Replacements in an antibody Fv against a Jeotgalibacillus DUF1659 protein

The target is the DUF1659 domain-containing protein from Jeotgalibacillus.

Target sequence: MAVSYVSDVKLRLVFEDGLKQDGTPVLKRKTLSRIRFAATADQLHNTAQALSSLCSYSLIDTERVETSGIQPF

Starting heavy and light chains, each numbered sequentially: VH: EVQLVQSGAEVKKPGSSVKVSCKASGGIFSNYAYSWVRQAPGQGLEWMGVINAKKGFTNYAQKFQGRVTITADESTSTAYMELSSLRSEDTAVYYCARFDFIKDTIDYWGQGTLVTVSS VL: NFMLTQPHSVSESPGKTVTISCTRSSGDDVFLPIQWYQQRPGSAPTTVIYEDDERPSGVPDRFSGSIDSSSNSASLTISGLKTEDEADYYCQSLDVSTLALVFGGGTKLTVL

Every structure and outcome here is a computed prediction, and none has been confirmed by experiment.

1. Imagine a mutant that differs from the starting design only by heavy F57P, replacing a CDR-H2 ring that rests on target S53 and L54. How would its affinity compare? Predicted affinity is roughly unchanged, and the start remains the running best. Proline makes no lasting contact, but heavy A33 and light L99 now meet target L54, and heavy K55 meets target S56. These contacts may make up for the missing ring.

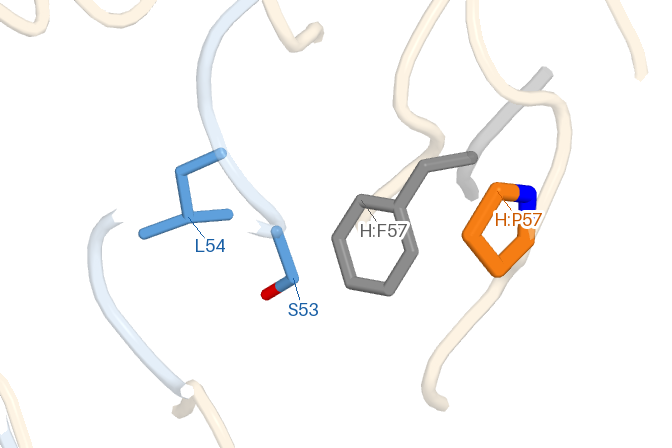
Heavy F57P beside target S53 and L54, with the old side chain gray, the new one orange and target residues blue. The close-ups each come from a single predicted structure, whose polar contacts are dashed; some don't hold up in repeat predictions, and the text doesn't count them.

2. Heavy S30, in CDR-H1, only grazes target S56. Is heavy S30H a gain or a loss for binding? Seemingly neither: the prediction is a wash, and serine stays. Histidine grazes the same residue, while heavy K54 gains a hydrogen bond to the target S56 backbone. Heavy position 30 probably lies too near the rim for this change to matter.

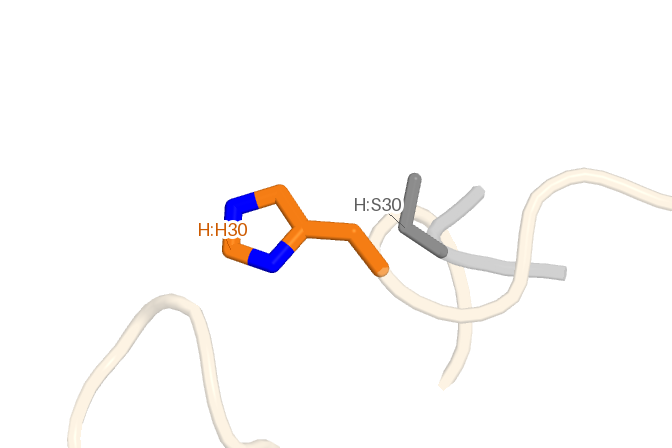
Heavy S30H, with no target residue near enough to be drawn.

3. Does binding survive heavy K103Y intact, where the CDR-H3 lysine just brushes target K30? Yes, it is predicted to hold level, and the replacement is not kept. Tyrosine finds no steady partner, which suggests a peripheral position. Elsewhere, heavy K54 bonds to the target S56 backbone, heavy I102 meets target C55 and light D29 meets target R36, without evident benefit.

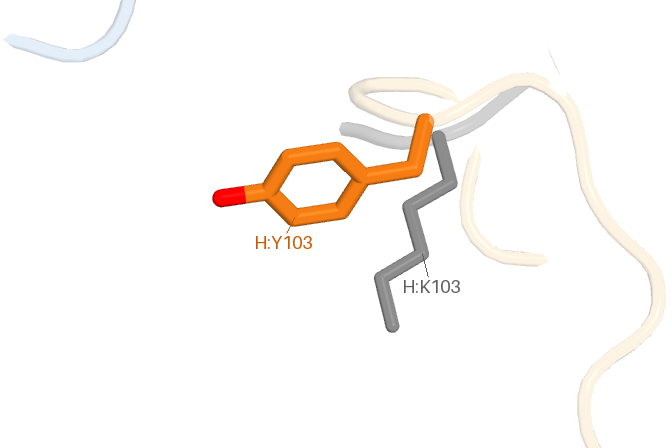
Heavy K103Y, with the old binder laid onto the new pose and no target residue close enough to show.

4. Heavy N52 hydrogen-bonds to the backbone of target S53 and C55, heavy K54 lies against target S56, and heavy F101 nestles among target F15, K30, L51, L54 and C55. How would a mutant with heavy N52W, K54L and F101S compare? Its predicted affinity is lower than that of the running best, so it is set aside. Tryptophan trades the hydrogen bonds for packing on target L54, C55 and S56, and leucine has no stable contact. Serine still touches target L54 and C55 and makes hydrogen bonds involving backbone at K30 and L54, but lets go of F15 and L51. Heavy K55 also loses its bonds to target S52 and Y57. Both the missing ring and the disrupted CDR-H2 bonding could contribute.

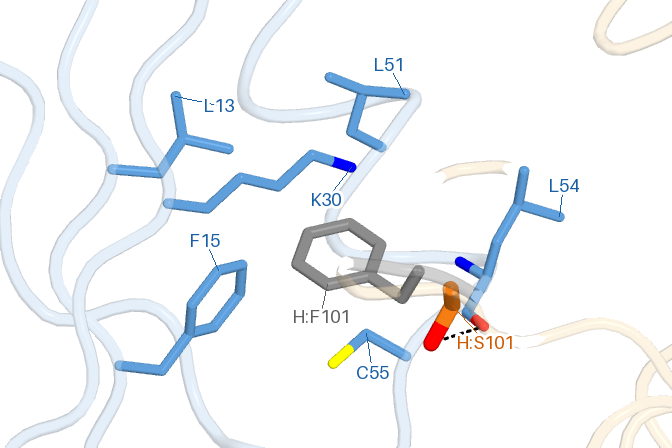
Heavy F101S among target L13, F15, K30, L51, L54 and C55.

5. Light F31, in CDR-L1, leans on target R36. Would you call light F31E a gain or a loss? Seemingly a large gain in predicted binding, and this mutant becomes the running best. Glutamate forms a salt bridge with target R34, and their backbones hydrogen-bond. Light D29 now engages target R36 through packing, a salt bridge and a backbone pairing of its own. An acid likely suits this arginine-bearing loop better than a ring does, letting the backbones settle side by side.

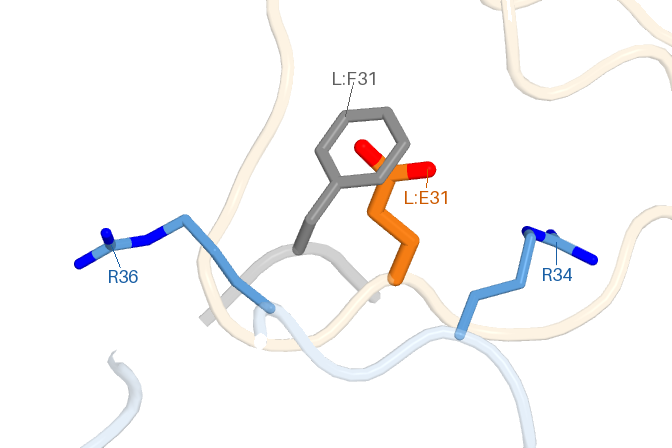
Light F31E with target R34 and R36.

6. Heavy I102, in CDR-H3, touches target Y57 and hydrogen-bonds through its backbone to target K30. Does binding come through heavy I102M intact? Yes, and it is predicted to improve, so methionine joins the running best. It keeps those contacts and adds packing against target F15 and K30, while light V96 reaches target L51 and light I67 leaves target R34. Isoleucine branches right beside the backbone, and a side chain without that early branch may fit here more easily.

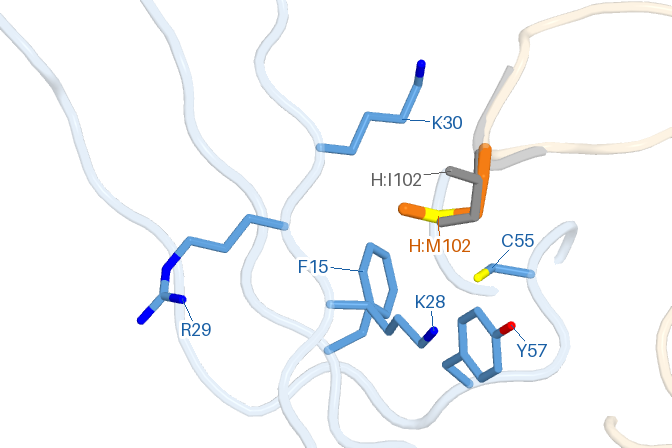
Heavy I102M with target F15, K28, R29, K30, C55 and Y57.

7. Suppose the only change is heavy M102F, at the methionine lying against target F15, K30 and Y57. How would affinity compare? It is computed to be comparable, and the running best stands. The ring covers those residues plus target K28, R29 and C55. However, the backbone bond to target K30 passes to heavy F101, which loses touch with target L13. The wider coverage may be offset by this shift in the loop.

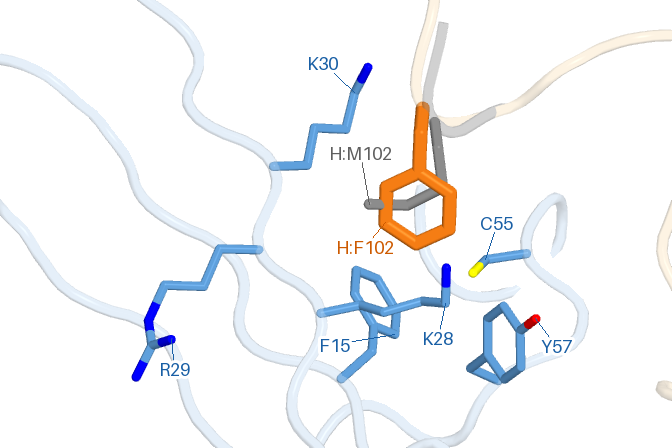
Heavy M102F with target F15, K28, R29, K30, C55 and Y57.

8. Heavy F57 rests on target S53 and L54, light I34 skims target R34, and light L99 sits against target A50 and L51. Are heavy F57R, light I34Q and light L99I together a gain or a loss? A predicted loss, and none is carried forward. Arginine holds only target S53, glutamine still skims R34, and isoleucine touches A50 and L54 in place of A50 and L51. Heavy F101 and M102 lose target L13 and F15, respectively. Poorer nonpolar packing is a plausible cause, though no single replacement can be blamed.

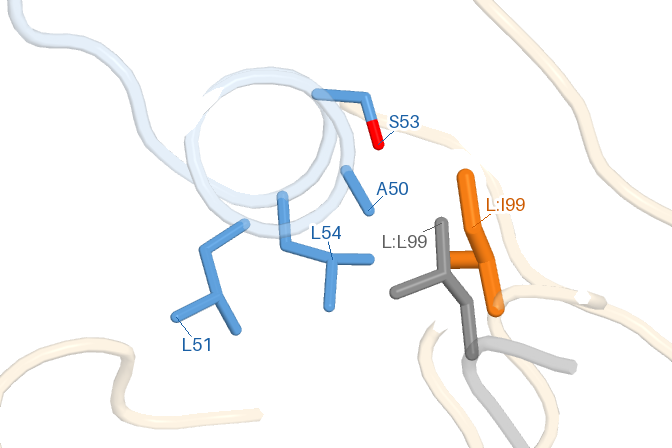
Light L99I beside target A50, L51, S53 and L54.

9. Does binding withstand heavy M102D, which puts an acid where methionine contacts target F15, K30 and Y57? Yes, modelled binding is about the same, and the running best is unchanged. Aspartate touches and hydrogen-bonds to target Y57. Heavy F101 takes over the backbone bond to target K30 and also reaches Y57, while light E51 loses its salt bridge to target K30. The new contacts may compensate for the old, so a large nonpolar side chain is apparently not essential here.

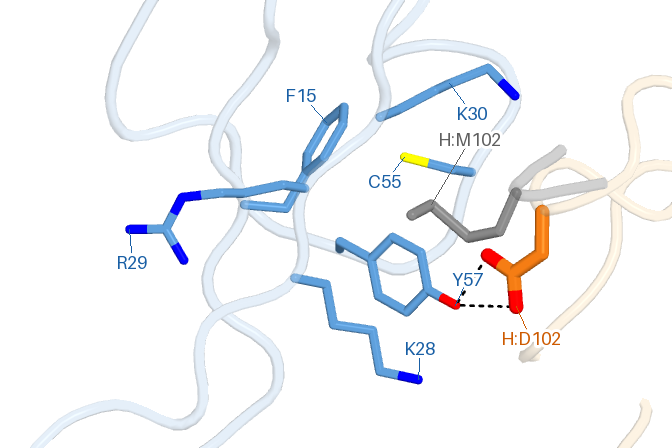
Heavy M102D with target F15, K28, R29, K30, C55 and Y57.

10. Picture the running best with light D52W, replacing a CDR-L2 aspartate that forms a salt bridge with target R34. Where would its affinity stand? Lower, by prediction, so aspartate stays. Tryptophan lies against target R34 but cannot pair with its charge, and light E31 and light L32 lose their backbone hydrogen bonds to that arginine. The bulky ring probably unsettles the neighboring CDR-L1 as well as removing the salt bridge.

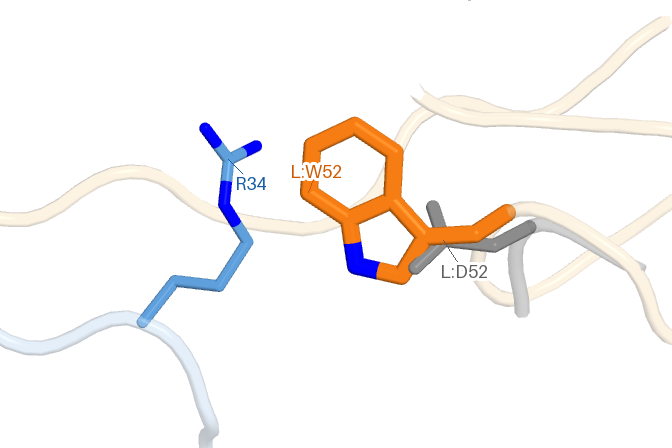
Light D52W beside target R34.

11. Light L99, in CDR-L3, meets the target helix at A50 and L51. Does light L99F count as a gain or a loss? Seemingly a loss in computed binding, and leucine is retained. Like isoleucine before it, phenylalanine touches target A50 and L54 but gives up L51, and heavy F101 and M102 again lose target L13 and F15. New CDR-L1 packing on target Q43 and R34 does not make up the difference. Shape appears to matter here beyond simple hydrophobicity.

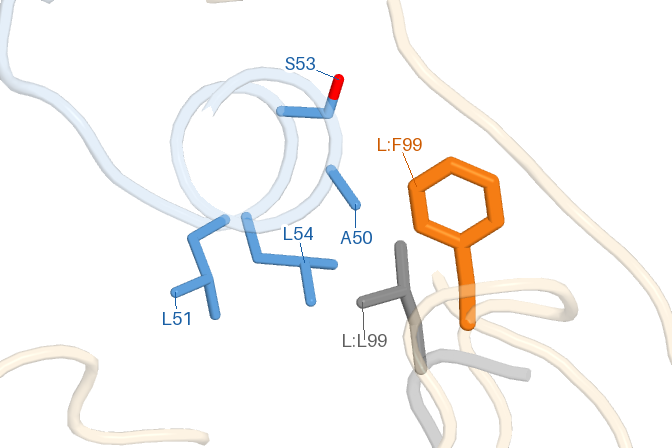
Light L99F beside target A50, L51, S53 and L54.

12. Heavy A53 has no regular target contact, heavy M102 lies against target F15, K30 and Y57, and heavy D104 forms a salt bridge with target K30. Does binding survive heavy A53P, M102F and D104L together? Yes, and the prediction improves, so all three enter the running best. Proline makes no steady contact, and leucine replaces the salt bridge with packing on target K30. Phenylalanine spreads over target F15, K28, R29, K30, C55 and Y57, this time keeping the backbone bond to K30. Since heavy M102F alone is neutral, the gain presumably needs one or both companions. Proline may stiffen CDR-H2, and leucine may suit the lysine's hydrocarbon stem, but neither is tested alone.

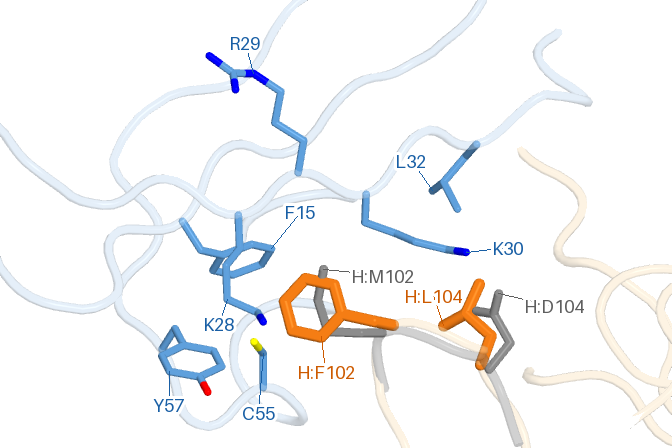
Heavy M102F and D104L with target F15, K28, R29, K30, L32, C55 and Y57.

13. Imagine changing only light E51, a CDR-L2 glutamate paired by a salt bridge with target K30. How would light E51S compare? Expected affinity is roughly unchanged, and glutamate stays. Serine loses the bridge and scarcely reaches the lysine. This charge pair seems to add little, perhaps because its attraction only just repays the cost of shedding water.

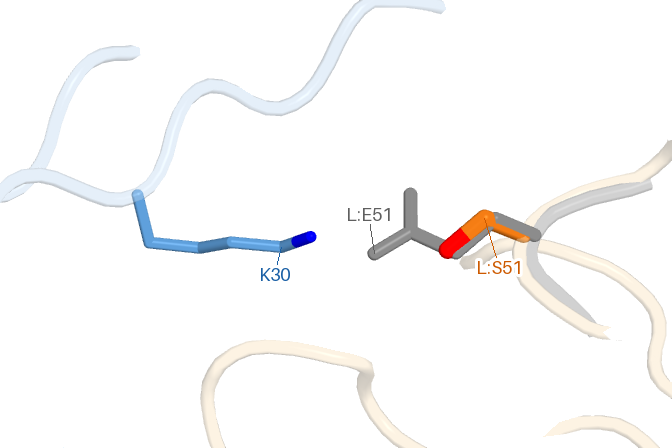
Light E51S beside target K30.

14. Heavy N52 bonds to the backbone of target S53 and C55, and heavy F101 sits among target F15, K30, L51, L54 and C55. Light L32 touches target L32 and L51 and makes a backbone bond to target R34. Is combining heavy N52G, heavy F101W and light L32V a gain or a loss? A large predicted loss, and the mutant is dropped. Glycine merely grazes target S53, and valine keeps only the backbone bond. Tryptophan adds contact with target L13 and a bond to the L51 backbone, but heavy K55 loses its bonds to target S52, C55 and Y57. The broken CDR-H2 network is a likely contributor, though ring crowding or the lost leucine packing cannot be excluded.

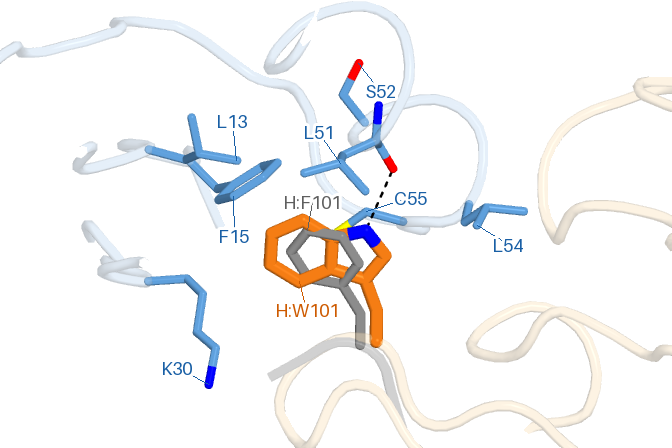
Heavy F101W among target L13, F15, K30, L51, S52, L54 and C55.

15. Light D28, in CDR-L1, has only glancing contact with target R36. Does binding remain intact with light D28L? Yes, it is predicted to be much the same, and the replacement is not adopted. Leucine is equally marginal, and light R24 comes near the like charge of target R34 without an evident penalty. Light position 28 probably sits outside the working part of the loop.

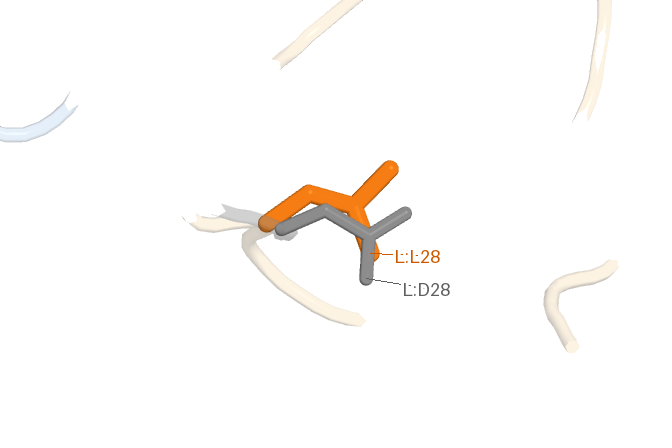
Light D28L, with no target residue within drawing distance.

16. Consider heavy F102V, at the ring spanning target F15, K28, R29, K30, C55 and Y57. How would affinity compare with the running best? It is modelled as lower, so phenylalanine stays. Valine retains just the backbone bond to target K30. Heavy F101 also loses target L54, and light L99 slips from target L51 to L54. Valine is short and branches early, like isoleucine, and it lacks the polar group that may let aspartate compensate.

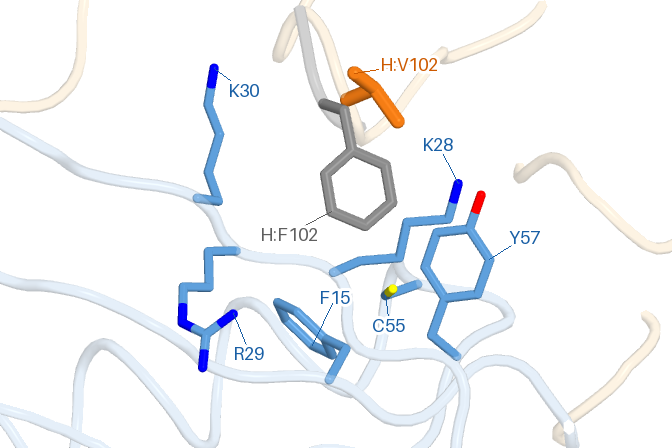
Heavy F102V with target F15, K28, R29, K30, C55 and Y57.

17. Heavy F99, in CDR-H3, touches target L54. In your view, is heavy F99Y a gain or a loss? Seemingly neither, as predicted binding is level and the running best stands. Tyrosine has no persistent target contact, which suggests that the original touch contributes little by itself.

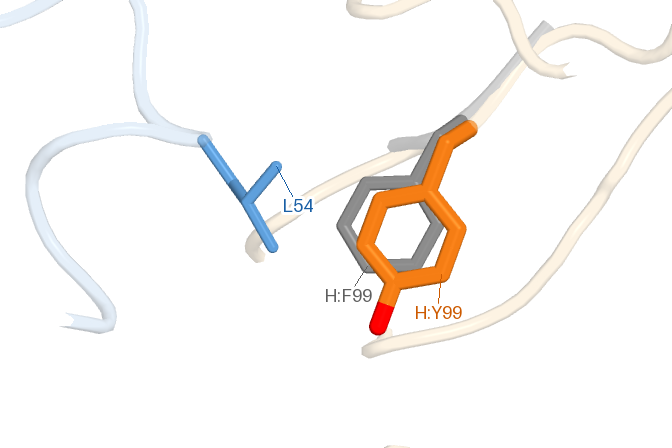
Heavy F99Y beside target L54.

The overall best is mutant 12, which carries light F31E and heavy A53P, I102F and D104L relative to the start. It is predicted to bind far better than the start, with a confidently modelled interface.

Its sequences are: VH: EVQLVQSGAEVKKPGSSVKVSCKASGGIFSNYAYSWVRQAPGQGLEWMGVINPKKGFTNYAQKFQGRVTITADESTSTAYMELSSLRSEDTAVYYCARFDFFKLTIDYWGQGTLVTVSS VL: NFMLTQPHSVSESPGKTVTISCTRSSGDDVELPIQWYQQRPGSAPTTVIYEDDERPSGVPDRFSGSIDSSSNSASLTISGLKTEDEADYYCQSLDVSTLALVFGGGTKLTVL

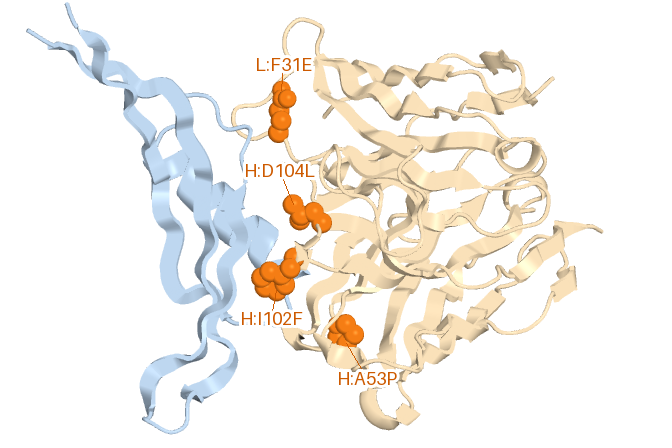
The whole final complex, with the target pale blue, the binder pale orange and side chains that differ from the start as orange spheres.

What does this target want from a binder? At the target loop bearing R34 and R36, the predictions favor acids supported by backbone pairing: light E31 and D52 facing R34, and light D29 facing R36. Acids outdo the aromatic rings tried at light 31 and 52. Against target A50 and L51, they favor leucine at light 99 over the bulkier phenylalanine.

Around target F15, K30 and L54, the favored design places heavy F101 and F102, with heavy L104 alongside. At heavy 102, methionine, phenylalanine and aspartate perform comparably, while the early-branching isoleucine and valine are best avoided. Heavy L104 and P53 are supported only as part of a combination. The predictions also favor keeping heavy N52 and K55 as hydrogen-bond donors to the target backbone between S52 and Y57. Replacing heavy N52 and F101 goes with weaker predicted binding, although they change only in groups. Single replacements at heavy 30, 57, 99 and 103 and at light 28 and 51 make little predicted difference.